User: How does this minibinder sit on its target, methionine aminopeptidase from Bacillales?

Target sequence: MGLFNAVSNWRSDRYEKHLSKMKALDKCPDCKGRGYTAIYDYESAAVFDCESCDGSGLYSQWEENSAQQGGPYL

Starting design: SDPEKLARLLKEMLREIKKNPELAEEYAKVFEEFAKNFPDEPAKRMFKIFIRTIKKMPKMKDPKQARKLAVVIVDDMEEILDN

The predicted pose of the binder on its target:
Amino acid sequence: MGLFNAVSNWRSDRYEKHLSKMKALDKCPDCKGRGYTAIYDYESAAVFDCESCDGSGLYSQWEENSAQQGGPYL
Amino acid sequence: SDPEKLARLLKEMLREIKKNPELAEEYAKVFEEFAKNFPDEPAKRMFKIFIRTIKKMPKMKDPKQARKLAVVIVDDMEEILDN
């Protein structure tokens, strides 16, 4: 089970690096500052506004929305 | 051969396709040729999805949506190439 913990730590480290980079740029981590995201596969493609930052693309908005949802009490 | 140069080339090609959708087929052929040499089957499959999606862009009803999709695809390609 040490291998499982190592994989989990590696994924967490990558995510933390991504968050730090986005924070420095004031870009929403979920959409990388775009304000939108997309779903696409072999048969279809669609674009959606990013709900995590209310379409702003801003880290500050993403952080505010995340704190609202992920507070200590849920 | 250089992943960063490939990602920059894809960005340029997608930018040109946004301006002139007629180029989509020709640029897709270039990426199809590069994909033949990928050693990694999951990466090859992702490139095939990217290529097919690029070919759909000229047929999309809303050019603004096509531009947004192009930006998402480029960002996803860069992430794959960086890893």

Model: It binds through helices 3 and 4. The binder's I49, F50, L69, I73 and D76 gather around the target's Y40, and V72 lies against R34 and the strand from Y36 to A38. Binder D75 and E79 form salt bridges with target R34 and K32, while R52 and K56 hydrogen-bond to the backbone around Y42. All structures and changes in binding here are computed, with no measurement to confirm them.

User: What happens with V72M and I73L?

Model: The pair is expected to reduce affinity sharply. In helix 4, V72 normally covers the target's strand and I73 meets Y40, but this candidate has no reliable placement. A longer methionine may not fit against the strand, though the leucine could also be responsible.

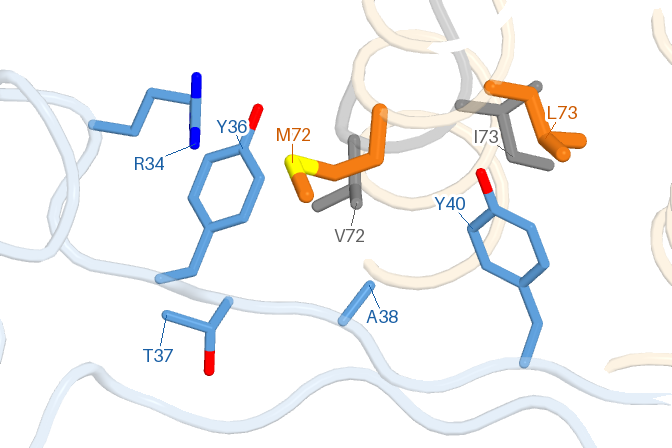
V72M and I73L near target R34, Y36 to A38 and Y40, with old side chains gray, new ones orange and target residues blue. Here and below, any dashes link polar atoms that lie close in one sampled model; the description keeps to bonds found in a majority of the models.

User: And F50Y with K68F?

Model: These swaps are predicted to destabilize the complex greatly. F50, in helix 3, touches target Y40, and K68, in helix 4, lies along Y36 and V47. The new pose is too uncertain to show whether the added hydroxyl or the rigid ring replacing lysine is the problem.

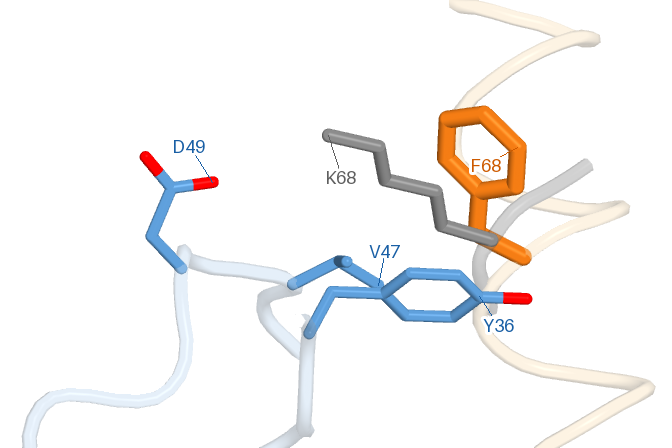
K68F beside target Y36, V47 and D49.

User: What about V71I and V72S?

Model: A large reduction in affinity is expected. Both valines rest against the target's R34, and no dependable binding mode emerges without them. Serine would offer the neighboring strand less nonpolar surface, which may contribute.

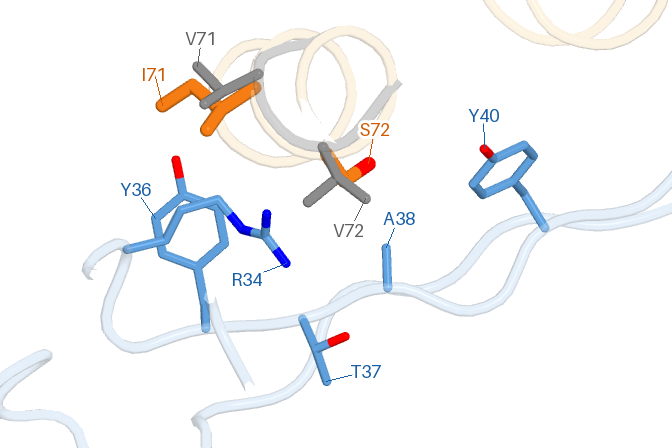
V71I and V72S laid onto the earlier pose, near target R34, Y36 to A38 and Y40.

User: Suppose the swaps are K68E and V72K.

Model: That candidate is predicted to destabilize the complex severely, and its placement is unclear. It reverses the charge beside target Y36 and V47 and puts a long, positive side chain where valine meets R34. Burying charge near an arginine is plausibly costly.

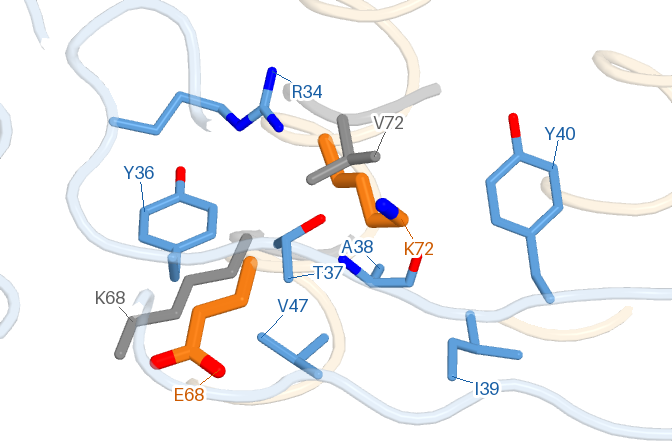
K68E and V72K laid onto the earlier pose, near target R34, Y36 to Y40 and V47.

User: How do V71I, D75S and D76E fare?

Model: Together they are expected to reduce affinity. E76 keeps the hydrogen bond to target Y40, but S75 cannot preserve the salt bridge to R34, and I71 only grazes that arginine. The weakened hold on R34 is a likely explanation, although no swap is isolated.

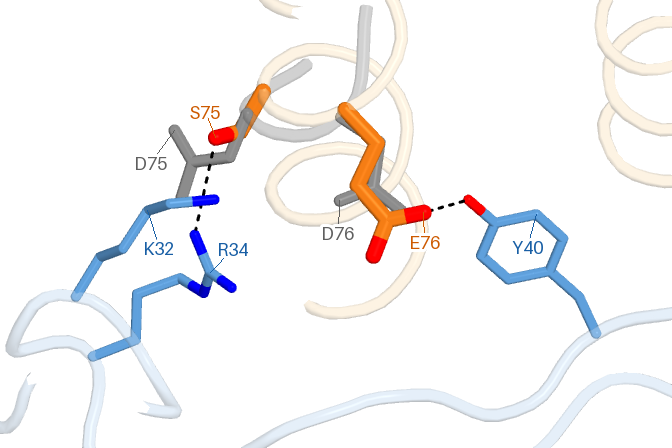
D75S and D76E with target K32, R34 and Y40.

User: What do R52H and Q65H do?

Model: Predicted affinity is essentially unchanged, so the starting sequence remains the working design. In helix 3, H52 rests against target Y42 and hydrogen-bonds to its backbone, just as arginine does. Position 65, in helix 4, only brushes V47 with either side chain.

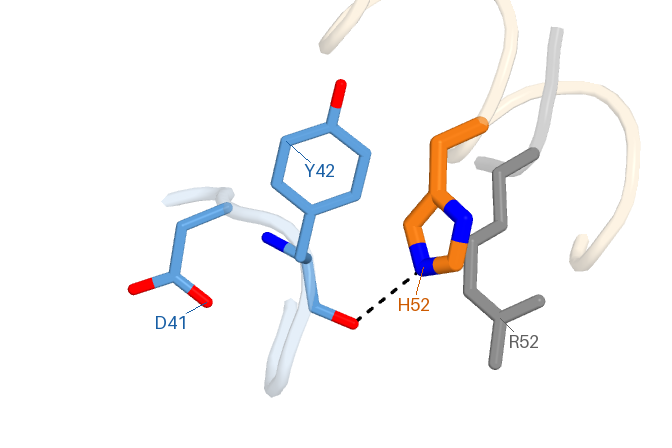
R52H beside target D41 and Y42.

User: And R52H paired with T53V?

Model: This pair is expected to enhance affinity, and both swaps enter the working design. H52 keeps its contacts with target Y42 and adds another hydrogen bond to it. Valine resembles threonine without the hydroxyl and only skims D41, while binder I49 loses touch with Y40. T53V may help the histidine settle, but the previous candidate also differs at 65, so the credit is uncertain.

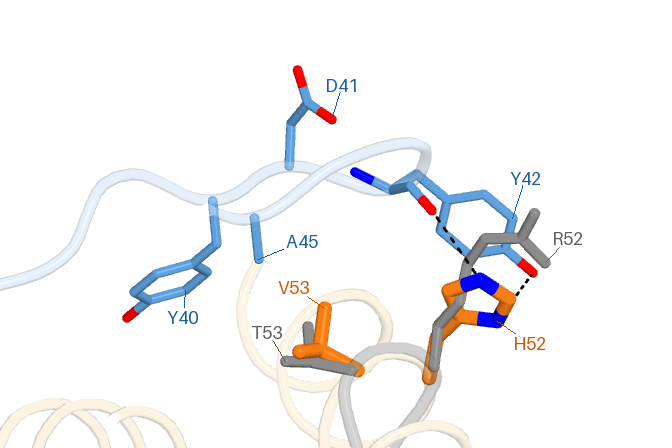
R52H and T53V near target Y40, D41, Y42 and A45.

User: What comes of F50V and D75Y?

Model: The prediction is a strongly destabilized complex with no trustworthy pose. Valine shortens the side chain that reaches target Y40, and tyrosine removes the negative charge paired with R34. Either loss could matter.

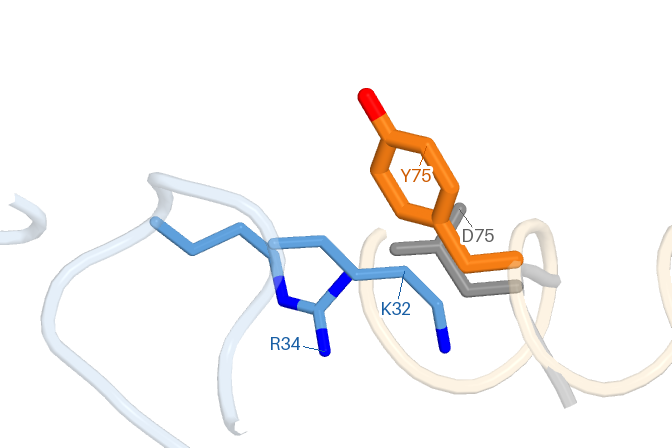
D75Y near target K32 and R34.

User: How about M13Q, I49M and F50K?

Model: They are predicted to stabilize the complex, and all three are carried forward. Where I49 touches only target D41, the flexible M49 spreads across Y40, D41 and Y42. K50 keeps phenylalanine's contact with Y40 and adds a hydrogen bond, and binder L69 also meets that ring. Lysine's hydrocarbon stem and polar tip seem suited to tyrosine, though the gain belongs to the set. Position 13, in helix 1, has no lasting target contact before or after.

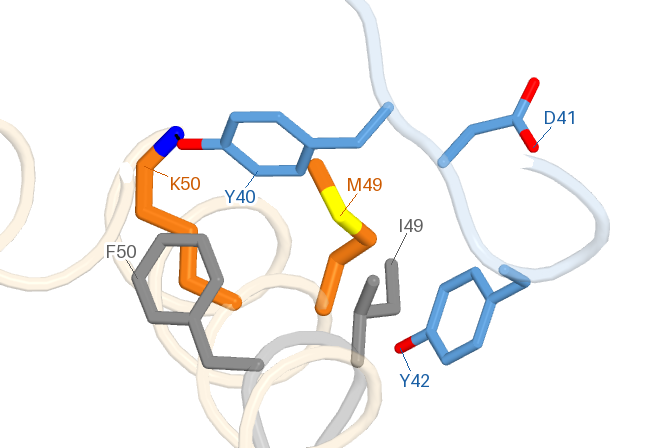
I49M and F50K against target Y40, D41 and Y42.

User: What is the effect of M49D, K68Y and V72I?

Model: Affinity is expected to fall steeply, and the binder's position becomes doubtful. Aspartate trades methionine's broad contact for a negative charge near target D41, which might repel it. The other swaps add bulk where helix 4 meets Y36, so the cause cannot be singled out.

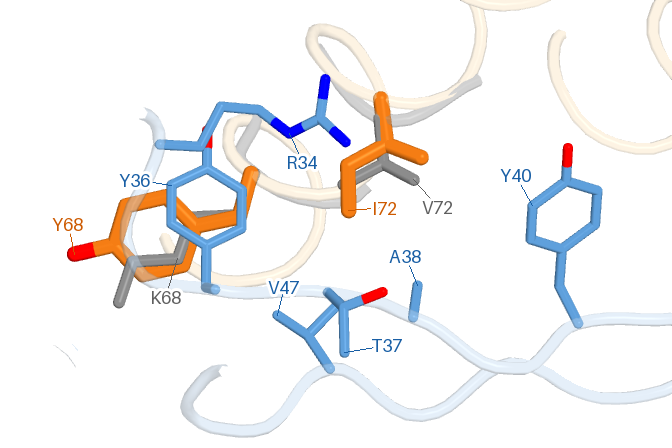
K68Y and V72I near target R34, Y36 to A38, Y40 and V47.

User: What about P39K and M57V?

Model: These are expected to enhance affinity, and the working design takes both. Neither position, 39 in a loop or 57 in helix 3, touches the target steadily before or after. Binder V53 gains contact with target D41, while H52 loses its hydrogen bond to the Y42 backbone. The contacts do not explain the gain.

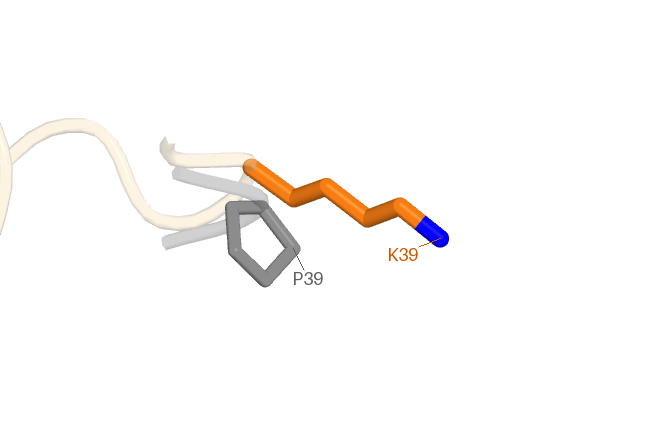
P39K, with no target residue close enough to be drawn.

User: And P3E with E79D?

Model: The complex is predicted to be about as stable as before, and neither swap is kept. Position 3, in helix 1, makes no steady target contact. The shorter D79 retains the salt bridge to target K32, suggesting that either acid serves.

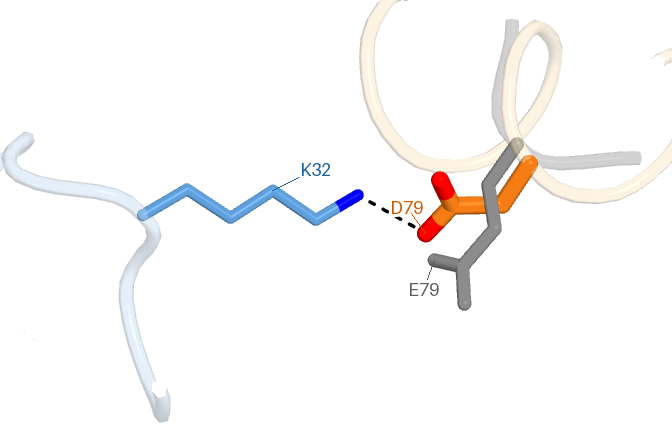
E79D with target K32.

User: How does the design respond to K68V and D76K?

Model: Marked destabilization is predicted, without a credible pose. Valine has less reach than the lysine lying along target Y36 and V47. At 76, a positive side chain replaces the acid that hydrogen-bonds to Y40, possibly disrupting that interaction.

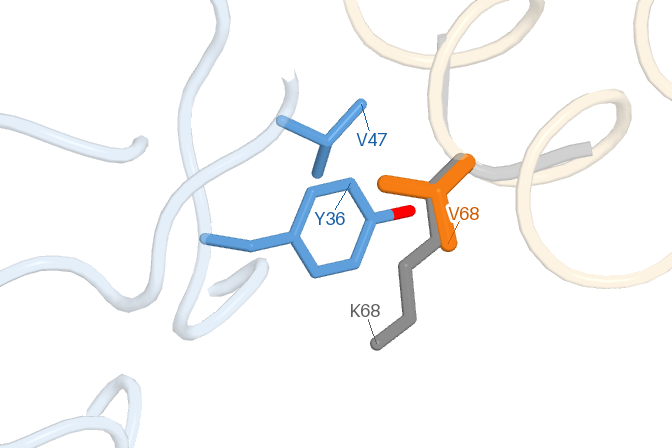
K68V laid onto the earlier pose, beside target Y36 and V47.

User: What if the swaps are K68W, L69I and D76F?

Model: They are expected to reduce affinity greatly. Tryptophan adds bulk by target Y36 and V47, isoleucine reshapes the side chain touching Y40 and A45, and phenylalanine cannot make aspartate's hydrogen bond to Y40. With the resulting pose unresolved, these remain possible causes only.

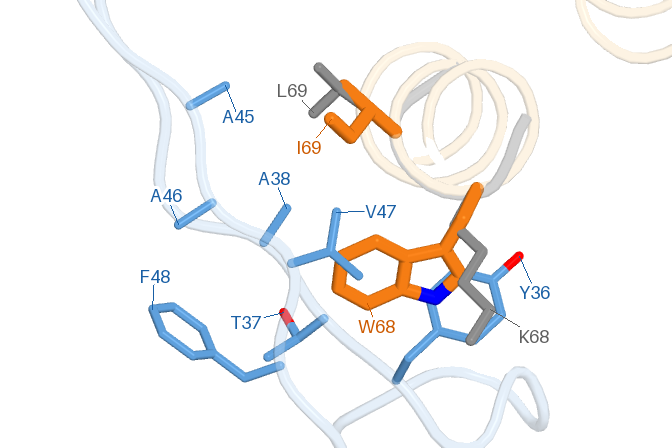
K68W and L69I laid onto the earlier pose, near target Y36 to A38 and A45 to F48.

User: What do H52L, I73W and E79Y do?

Model: This candidate is predicted to destabilize the complex substantially. L52 loses histidine's contact with target Y42, and Y79 gives up the K32 salt bridge. W73 still touches Y40, but binder M49 leaves Y40 and D41, and K50 loses its hydrogen bond, perhaps because the larger ring crowds the site. Hydrogen bonds gained from binder K56 to the Y42 and E43 backbone do not appear to compensate.

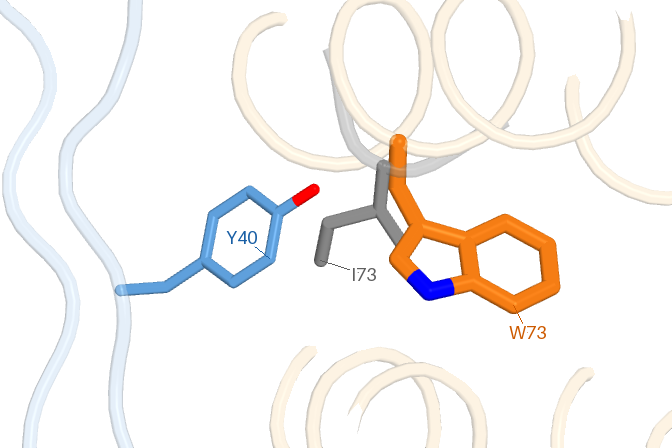
I73W against target Y40.

User: And R45Y, V53S and D76H?

Model: A major loss of affinity is expected. In helix 3, Y45 drops arginine's faint contact with target Y42, and S53 keeps Y40 but loses D41. H76 still hydrogen-bonds to Y40, and binder K56 gains a bond to the Y42 backbone. However, M49 again leaves Y40 and D41, suggesting that hydrogen bonds alone cannot replace this close fit.

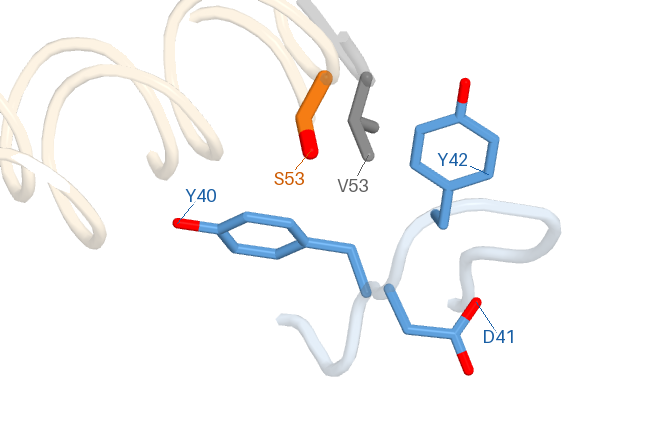
V53S near target Y40, D41 and Y42.

User: How do V53M and D75W turn out?

Model: They are predicted to destabilize the complex heavily. M53 adds target Y42 to valine's contacts with Y40 and D41, but W75 merely leans on R34, with no salt bridge. Binder V71 shifts from R34 to Y36, V72 also loses R34, and the terminal N83 loses its hydrogen bond to target R14. The disruption around R34 seems to outweigh the added contact.

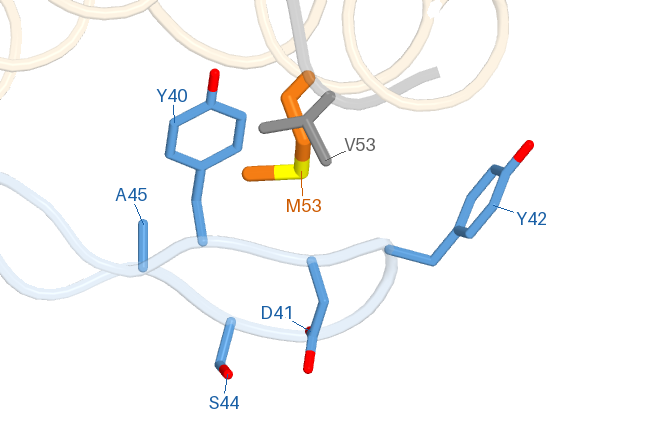
V53M near target Y40 to Y42, S44 and A45.

User: Which design comes out best, and what does this target want?

Model: The best carries M13Q, P39K, I49M, F50K, R52H, T53V and M57V. It is expected to enhance affinity greatly over the start, and its interface is predicted with confidence.

Final design: SDPEKLARLLKEQLREIKKNPELAEEYAKVFEEFAKNFKDEPAKRMFKMKIHVIKKVPKMKDPKQARKLAVVIVDDMEEILDN

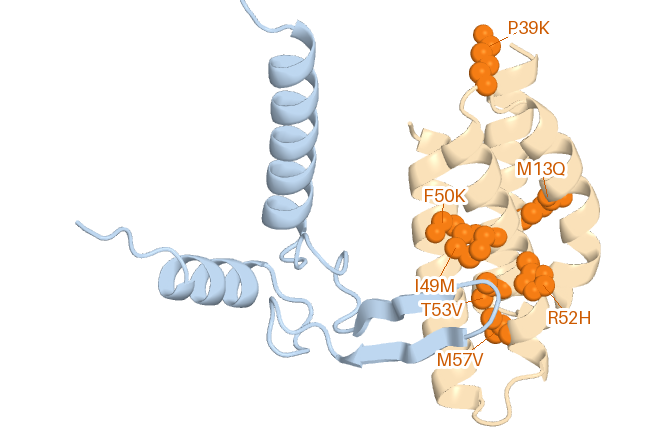
The whole final complex, with the target pale blue, the binder pale orange and side chains that differ from the start as orange spheres.

The predictions favor surrounding the target's Y40 with both nonpolar contact and hydrogen bonds. Helix 3 supplies flexible methionine at 49, lysine at 50 and compact valine at 53, with histidine at 52 against Y42. Helix 4 adds the aliphatic L69 and I73 and the acidic D76.

They also favor leaving helix 4 largely as it starts: lysine at 68 along target Y36 and V47, valines at 71 and 72 by R34 and the strand, aspartate at 75 for R34, and either acid at 79 for K32. Binder N83 adds a hydrogen bond to target R14.

The changes to avoid are replacing K68 or V72, removing the negative charge at 75 or 76, and putting bulky rings into the contact face of helix 4. Every such candidate is predicted to bind more weakly, though each carries several swaps, so the evidence is firmer for the pattern than for any single residue.